User: The target is the competence protein ComK from Staphylococcus.

Target sequence: MTPIAKLLYFKSVIGPENLTISQFTTHQFTYPSTINNTLHYFLETHQKSYTLQIKQARQILKIRKFVPIYVKKDIILFPLKTQRAPIQYYINAHMITGLKSQGPQTIIFFENGFHITN

Starting nanobody, numbered sequentially along the chain: EVQLQASGGGLVQAGGSLRLSCAASGSIFSMFTMAWYRQSPGKERELVAKSIFGFTYYADSVKGRFTISNDAAKNTVDLQMNSLKPEDTAVYYCNAMSLSERGGGIYLYEVWGQGTQVTVSS

Here is the predicted structure of the unmutated complex.
Amino acid sequence: MTPIAKLLYFKSVIGPENLTISQFTTHQFTYPSTINNTLHYFLETHQKSYTLQIKQARQILKIRKFVPIYVKKDIILFPLKTQRAPIQYYINAHMITGLKSQGPQTIIFFENGFHITN
Amino acid sequence: EVQLQASGGGLVQAGGSLRLSCAASGSIFSMFTMAWYRQSPGKERELVAKSIFGFTYYADSVKGRFTISNDAAKNTVDLQMNSLKPEDTAVYYCNAMSLSERGGGIYLYEVWGQGTQVTVSS
């Protein structure tokens, strides 16, 4: 039985060149672009628009902050960042299995034993 | 600062129905993920149903029998449980997740309600 690739998160890699890691349950891919540009491209490959998804989410949820980005039923992306830094992650809420506090940080657990610390 | 309180548990015969309710002290519409979990004696807590951005997901063991929904008028998230089986006997907990802004950052947090007992007799 072949494992099915499921998106866990996008992660921004800060450095001399902006890179974005897309982490799947089965593999990892690196985009040579910022996390925002990568997200826009990803949405386009799913026939979605960043501007429209943000507008729709704000209307549906009646919120202005912390807007999730709907891609499809099993991919709903939540932005995370520390203090005044740019967005560091877009995490797939569908794949989150739990949270754990570790001092000032939170460990976010995903399906298949993956985790991140934010 | 949402606080959650689960209610609606009780004793019911197999084949019966119950509706659990999870009341919030703040607006549940600010919470992006709402879920019900359950824990049977000697077992780990397991996901029963969740709602993310309005889309619903169910454990295979409850598909077709349970329905998660929210009620804006009552500020609750509900779990309608039909065709109950003795295997559904457990303490049921509601959970919510949201993002919070703290010092200019955006962080994920969750809230758990106290459990409510469901007992299904044969």

Expert: All structures and outcomes here come from a prediction model, and real binding may differ.

User: What does serine in place of Gly105, in the binder's CDR3, do?

Expert: It is expected to hurt. Glycine only grazes the target's Lys81, Thr82 and Gln83, whereas serine rests against Thr82 and hydrogen-bonds to the Gln83 backbone. The added contacts don't explain the result; perhaps the loop needs glycine's flexibility. The starting nanobody remains the best design so far.

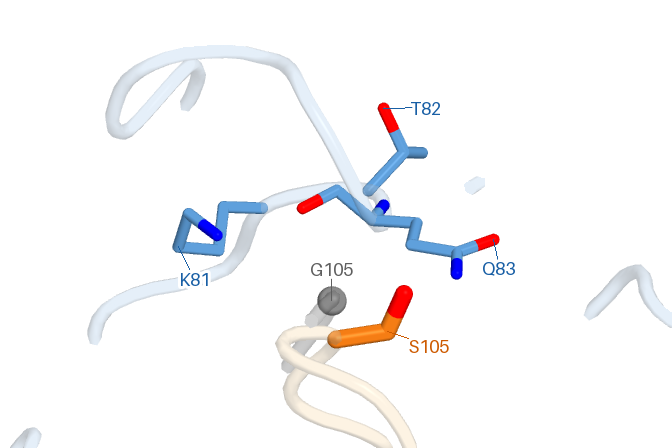
Serine in place of Gly105 near the target's Lys81, Thr82 and Gln83, with the old side chain gray, the new one orange and target residues blue. In every panel, a dashed line is a polar contact in that particular model; the description keeps to bonds found in a majority of the models.

User: And valine in place of Ile52, in CDR2?

Expert: This mutant is a poorer predicted binder. Isoleucine lies against the target's Ile76, Ala93 and His94, and the shorter valine no longer reaches His94. The binder's Lys50 gains a hydrogen bond to the target's Ile96 backbone, but that apparently doesn't repay the looser fit.

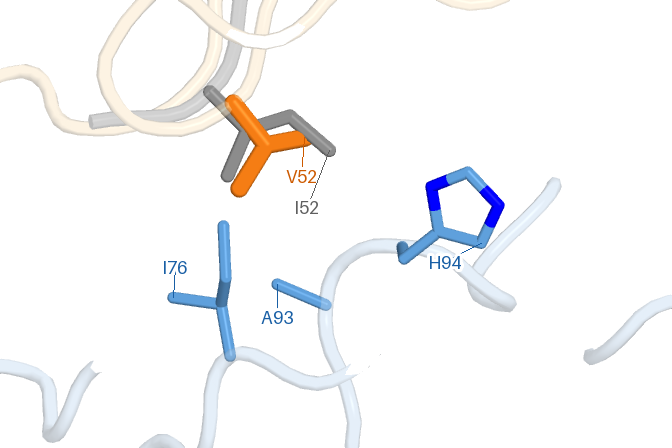
Valine in place of Ile52, with the target's Ile76, Ala93 and His94.

User: What about glycine in place of Phe53, next along CDR2?

Expert: Predicted binding is poorer. The phenylalanine ring sits among the target's Ala57, Leu61, Pro68, Tyr70 and Ile76, while glycine keeps no lasting contact. Leaving this hydrophobic patch uncovered probably costs more than is gained from a new backbone hydrogen bond between the binder's Gly103 and the target's Gln83.

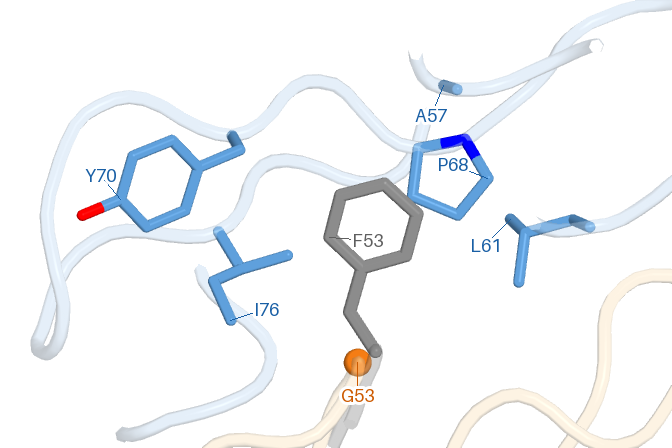
Glycine in place of Phe53, with the target's Ala57, Leu61, Pro68, Tyr70 and Ile76.

User: How about arginine in place of Thr33 in CDR1, with glycine in place of Tyr107 in CDR3?

Expert: The pair is expected to hurt. Threonine skims the target's Phe78, and arginine skims Ala93 and Ile96 instead. Tyrosine lightly touches target residues Leu80 to Gln83 and Asn118, of which glycine retains only Leu80 and Asn118. The binder's Phe32 also moves from the target's Leu61 and Ile63 to Ala93. Neither edit can be singled out as the cause.

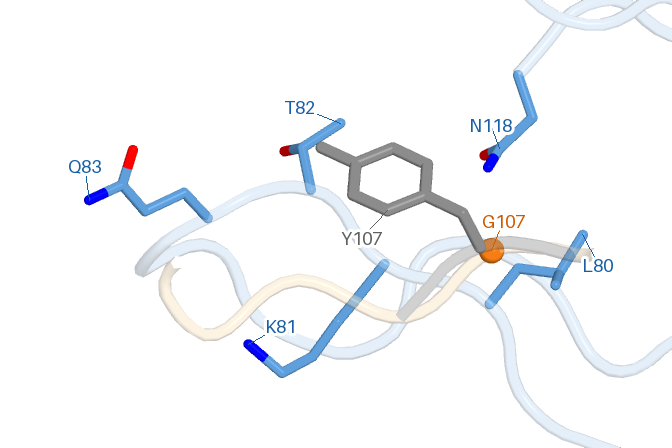
Glycine in place of Tyr107, with the target's Leu80, Lys81, Thr82, Gln83 and Asn118.

User: And phenylalanine in place of Met34 in CDR1, with leucine in place of Ile106 in CDR3?

Expert: Together they make a poorer predicted binder. Neither residue at 34 holds a contact with the target. Leucine preserves isoleucine's contacts with the target's Phe66, Leu80 and Lys81, including the backbone pairing with Lys81, and adds Pro79. These contacts don't account for the decline, which could come from either edit.

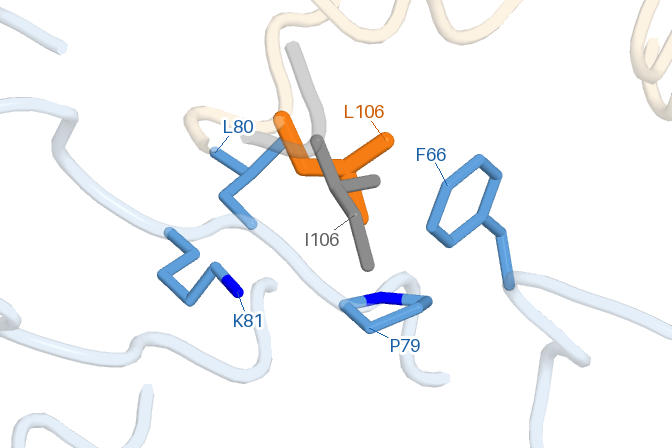
Leucine in place of Ile106, with the target's Phe66, Pro79, Leu80 and Lys81.

User: What happens with tyrosine in place of Gly104, in CDR3?

Expert: The edit is expected to hurt. The backbone hydrogen bond to the target's Lys81 survives, and the new ring leans on Gln83. With no contact lost, one possible explanation is that a side chain restricts the shape this loop can take.

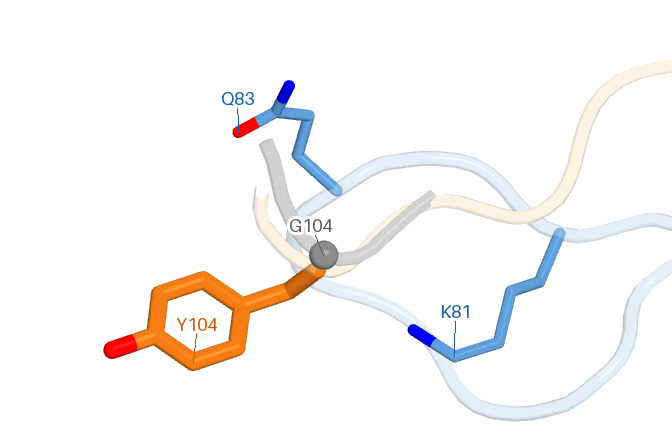
Tyrosine in place of Gly104, with the target's Lys81 and Gln83.

User: What about arginine in place of Phe53?

Expert: That is a far poorer predicted binder. The model cannot place it reliably on the target, so there are no new contacts to describe. Phenylalanine covers the patch around the target's Leu61, Pro68 and Ile76, and a charged group is probably hard to bury there.

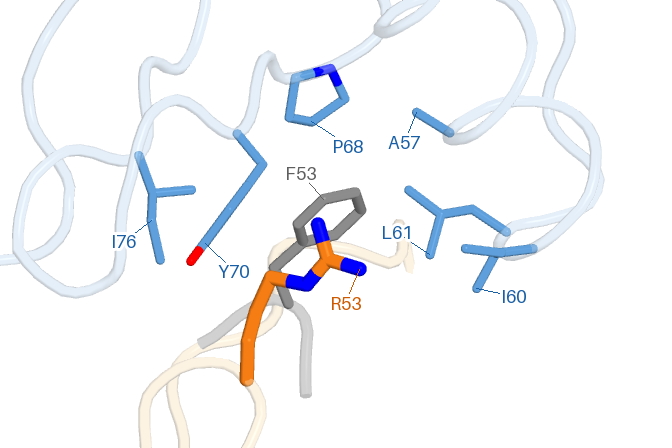
Arginine in place of Phe53, with the target's Ala57, Ile60, Leu61, Pro68, Tyr70 and Ile76.

User: Suppose the binder has serine in place of Tyr57 in CDR2, plus serine in place of Gly105?

Expert: The combination is expected to hurt. Tyrosine lies against the target's Lys73 and His94 and hydrogen-bonds to the Lys73 backbone; serine merely brushes His94. Ser105 again meets the target's Thr82 and Gln83, while the binder's Phe32 and Phe53 lose the target's Ile63 and Ala57, respectively. Since Ser105 is unfavorable alone, the cost of losing the tyrosine is unclear.

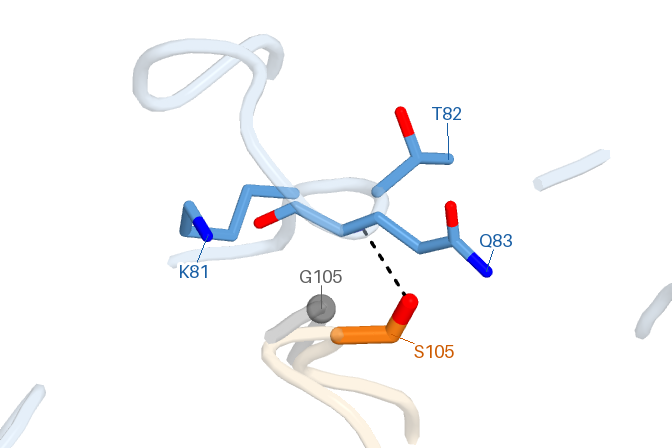
Serine in place of Gly105, with the target's Lys81, Thr82 and Gln83.

User: And threonine in place of Gly104?

Expert: It gives a poorer predicted binder. Threonine keeps the backbone hydrogen bond to the target's Lys81 and adds a bond to the Arg84 backbone. As with tyrosine, extra contact brings no benefit, which suggests that glycine's backbone freedom matters more here.

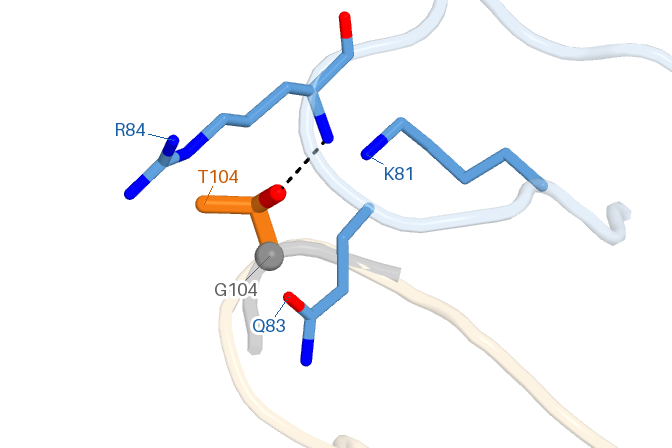
Threonine in place of Gly104, with the target's Lys81, Gln83 and Arg84.

User: How does phenylalanine in place of Ile52 fare?

Expert: It is expected to hurt. The ring meets the same target residues as isoleucine, Ile76, Ala93 and His94, but the binder's neighboring Phe53 loses the target's Ala57 and Tyr70. Valine seems too small for this spot, and phenylalanine bulky enough to disturb its neighbor.

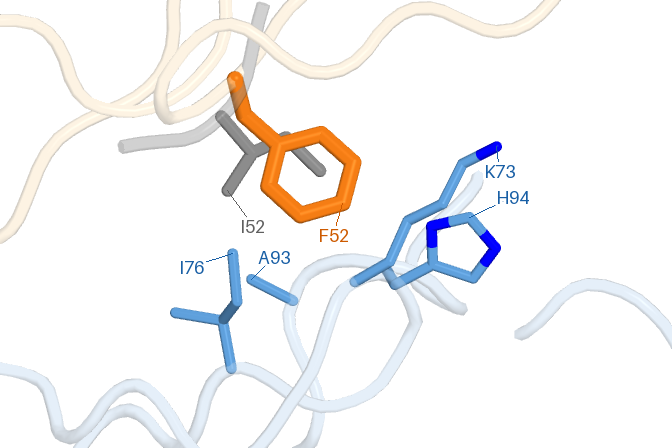
Phenylalanine in place of Ile52, with the target's Lys73, Ile76, Ala93 and His94.

User: What of lysine in place of Ile52, together with aspartate in place of Gly104?

Expert: This mutant is a much poorer predicted binder, with no dependable placement on the target. Lysine brings a charge where isoleucine fits against the target's Ile76 and Ala93, and aspartate replaces the glycine whose backbone bonds to Lys81. Either or both could be responsible.

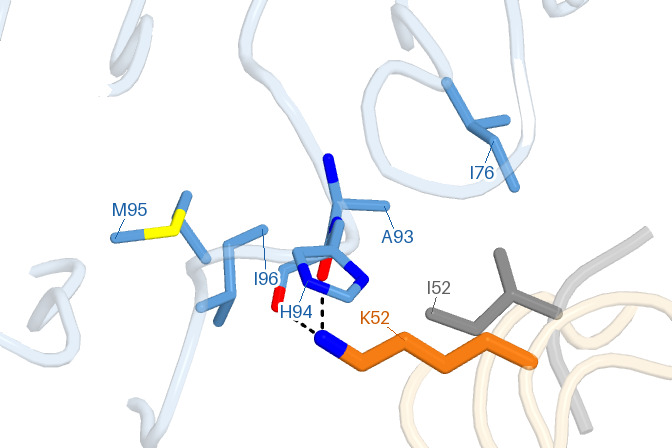
Lysine in place of Ile52, with the target's Ile76, Ala93, His94, Met95 and Ile96.

User: And arginine in place of Thr33, with threonine in place of Ile106?

Expert: This is a far better predicted binder and becomes the best design so far, with both edits carried forward. Like isoleucine, threonine touches the target's Phe66 and Leu80 and pairs with the Lys81 backbone. It also hydrogen-bonds to Asn118 and makes a further bond to the Lys81 backbone, so a small branched side chain with a hydroxyl plausibly suits this partly polar site.

Position 33 trades a faint contact with the target's Phe78 for one with Ile96. The binder's Phe32 shifts from the target's Leu61 and Ile63 to Ala93 and Ile96, and its Phe53 exchanges Ala57 for Phe78. Arg33 also appeared in a poorer mutant, which hints at threonine's importance, but neither edit is tested alone.

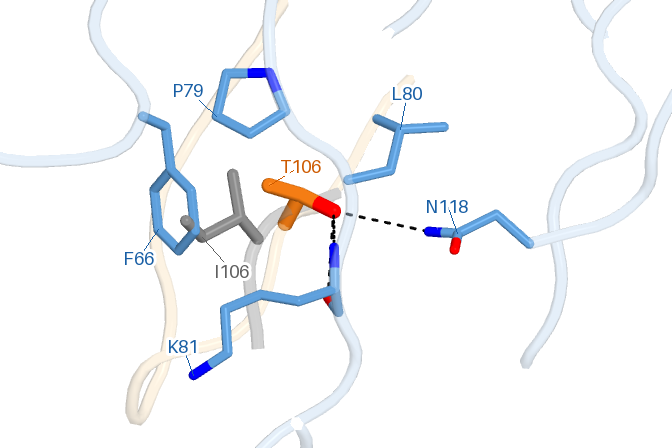
Threonine in place of Ile106, with the target's Phe66, Pro79, Leu80, Lys81 and Asn118.

User: On that design, what does isoleucine in place of Glu110, in CDR3, do?

Expert: It is expected to hurt badly, and the model finds no trustworthy arrangement for the complex. Glutamate rests against the target's Leu99 and hydrogen-bonds to its backbone. Isoleucine's side chain cannot make that bond, which may be an important anchor.

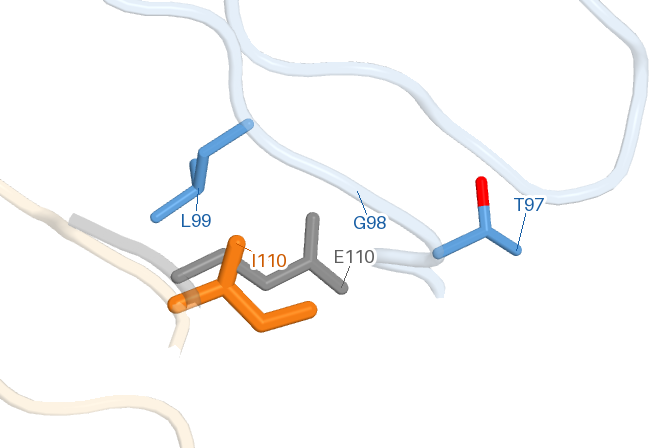
Isoleucine in place of Glu110, with the target's Thr97, Gly98 and Leu99.

User: What about aspartate in place of Glu101, also in CDR3?

Expert: That is expected to help, and this mutant is now the best design so far. Both acids form a salt bridge with the target's Lys65 and touch Phe66, though aspartate no longer lies along the lysine. The contacts offer no clear reason for the gain; a shorter side chain may give up less freedom to form the same bridge.

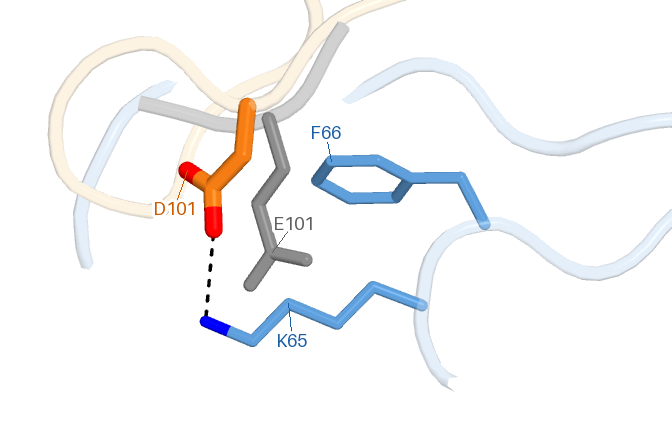
Aspartate in place of Glu101, with the target's Lys65 and Phe66.

User: With Asp101 kept, how about valine in place of Phe55, in CDR2?

Expert: Predicted binding is about the same, so Phe55 stays. Valine touches the target's Tyr70 and Ile76 just as phenylalanine does, and the binder's Thr56 gains a backbone hydrogen bond to the target's Lys73. A smaller hydrophobic side chain seems sufficient here.

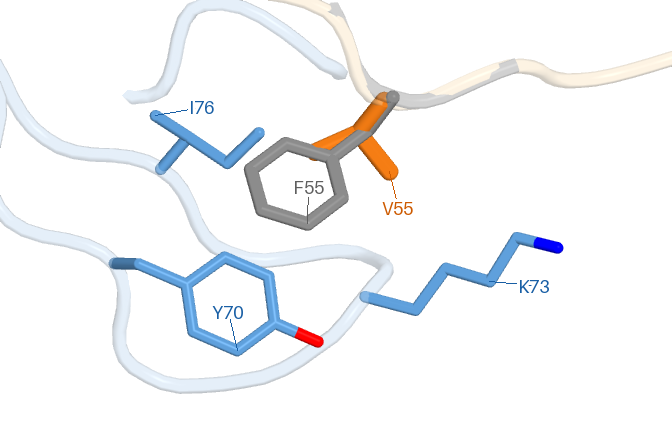
Valine in place of Phe55, with the target's Tyr70, Lys73 and Ile76.

User: And leucine in place of Thr56, beside it?

Expert: It is expected to make little difference, and the edit is not kept. Neither threonine nor leucine stays in contact with the target, which probably explains the indifference.

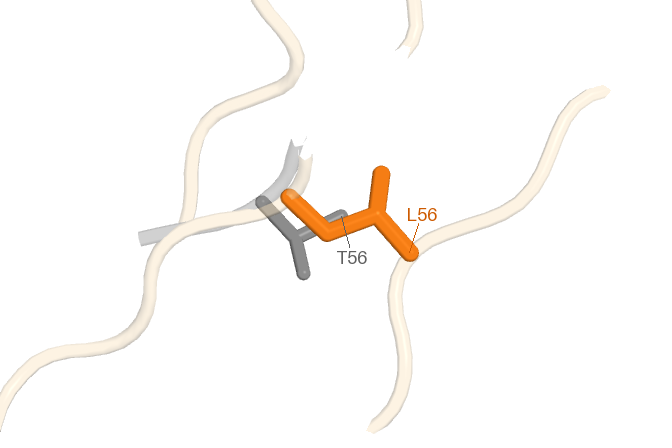
Leucine in place of Thr56, with no target residue near enough to be drawn.

User: What does threonine in place of Leu108, in CDR3, do?

Expert: It makes a far poorer predicted binder. Leucine nestles against the target's Phe78 and Leu99, and its backbone hydrogen-bonds to the target's Thr106. Threonine only grazes that Leu99 and Thr106, while the binder's own Thr106 loses its hydrogen bonds to the target's Asn118. A smaller, polar side chain probably leaves the hydrophobic surface poorly covered and loosens the loop.

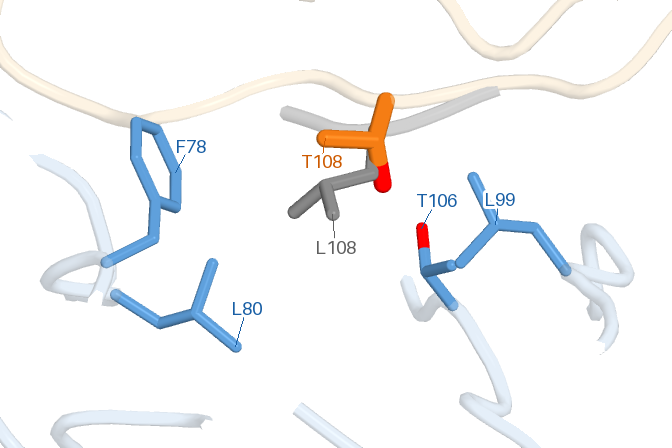
Threonine in place of Leu108, with the target's Phe78, Leu80, Leu99 and Thr106.

User: And leucine in place of Tyr109, the next residue?

Expert: This mutant is a comparable predicted binder, so Tyr109 stays. Tyrosine brushes the target's Leu99, and leucine brushes Leu99 and Ser101. The binder's Leu108 gains contact with the target's Ile108, while the backbone hydrogen bonds from binder Thr106 to target Asn118 and from binder Leu108 to target Thr106 disappear. These changes may offset each other, or simply matter little.

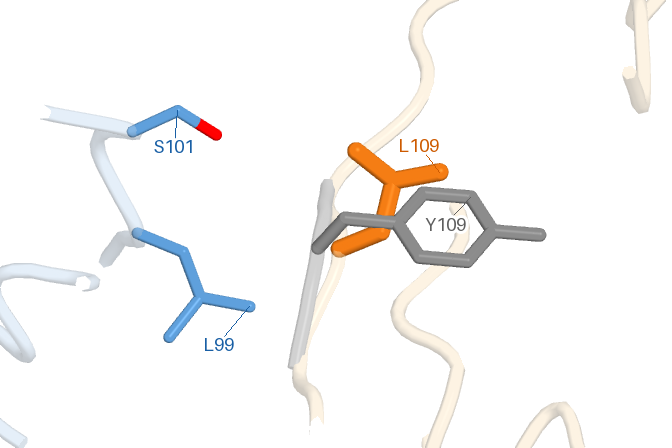
Leucine in place of Tyr109, with the target's Leu99 and Ser101.

User: Which design is best overall?

Expert: The one with arginine in place of Thr33, aspartate in place of Glu101 and threonine in place of Ile106. It is a far better predicted binder than the starting nanobody, and its interface is modelled with confidence.

Final sequence: EVQLQASGGGLVQAGGSLRLSCAASGSIFSMFRMAWYRQSPGKERELVAKSIFGFTYYADSVKGRFTISNDAAKNTVDLQMNSLKPEDTAVYYCNAMSLSDRGGGTYLYEVWGQGTQVTVSS

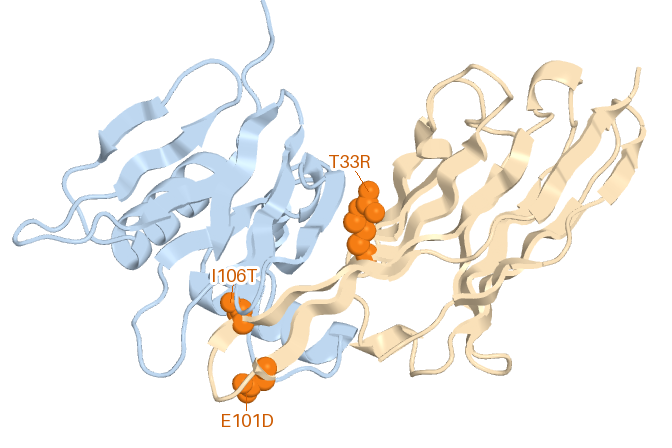
The whole final complex, with the target pale blue, the binder pale orange and the side chains that differ from the start as orange spheres.

User: So what does this target want from a binder?

Expert: The predictions favor well-fitted hydrophobic side chains supported by specific polar contacts. In CDR2, that means a large nonpolar ring at 53 over the target's Leu61, Pro68, Ile76 and Phe78, and isoleucine's intermediate size at 52 against Ala93 and His94. In CDR3, they favor leucine at 108 against the target's Phe78 and Leu99. The binder's Phe32, Lys50, Tyr57, Met97 and Leu99 also line the interface, though none is tested alone.

Among the polar contacts, they favor aspartate at 101 for the target's Lys65 and glutamate at 110 for its Leu99 backbone. Threonine at 106, bonding to the target's Lys81 and Asn118, is favored when accompanied by the binder's Arg33. Binder positions 55, 56 and 109 tolerate the replacements tried.

The predictions argue against removing the ring or adding a charge at 53, shrinking or enlarging 52, putting a small polar residue at 108 or a hydrophobic one at 110, and replacing the glycines at 104 and 105, even when a side chain there adds contacts.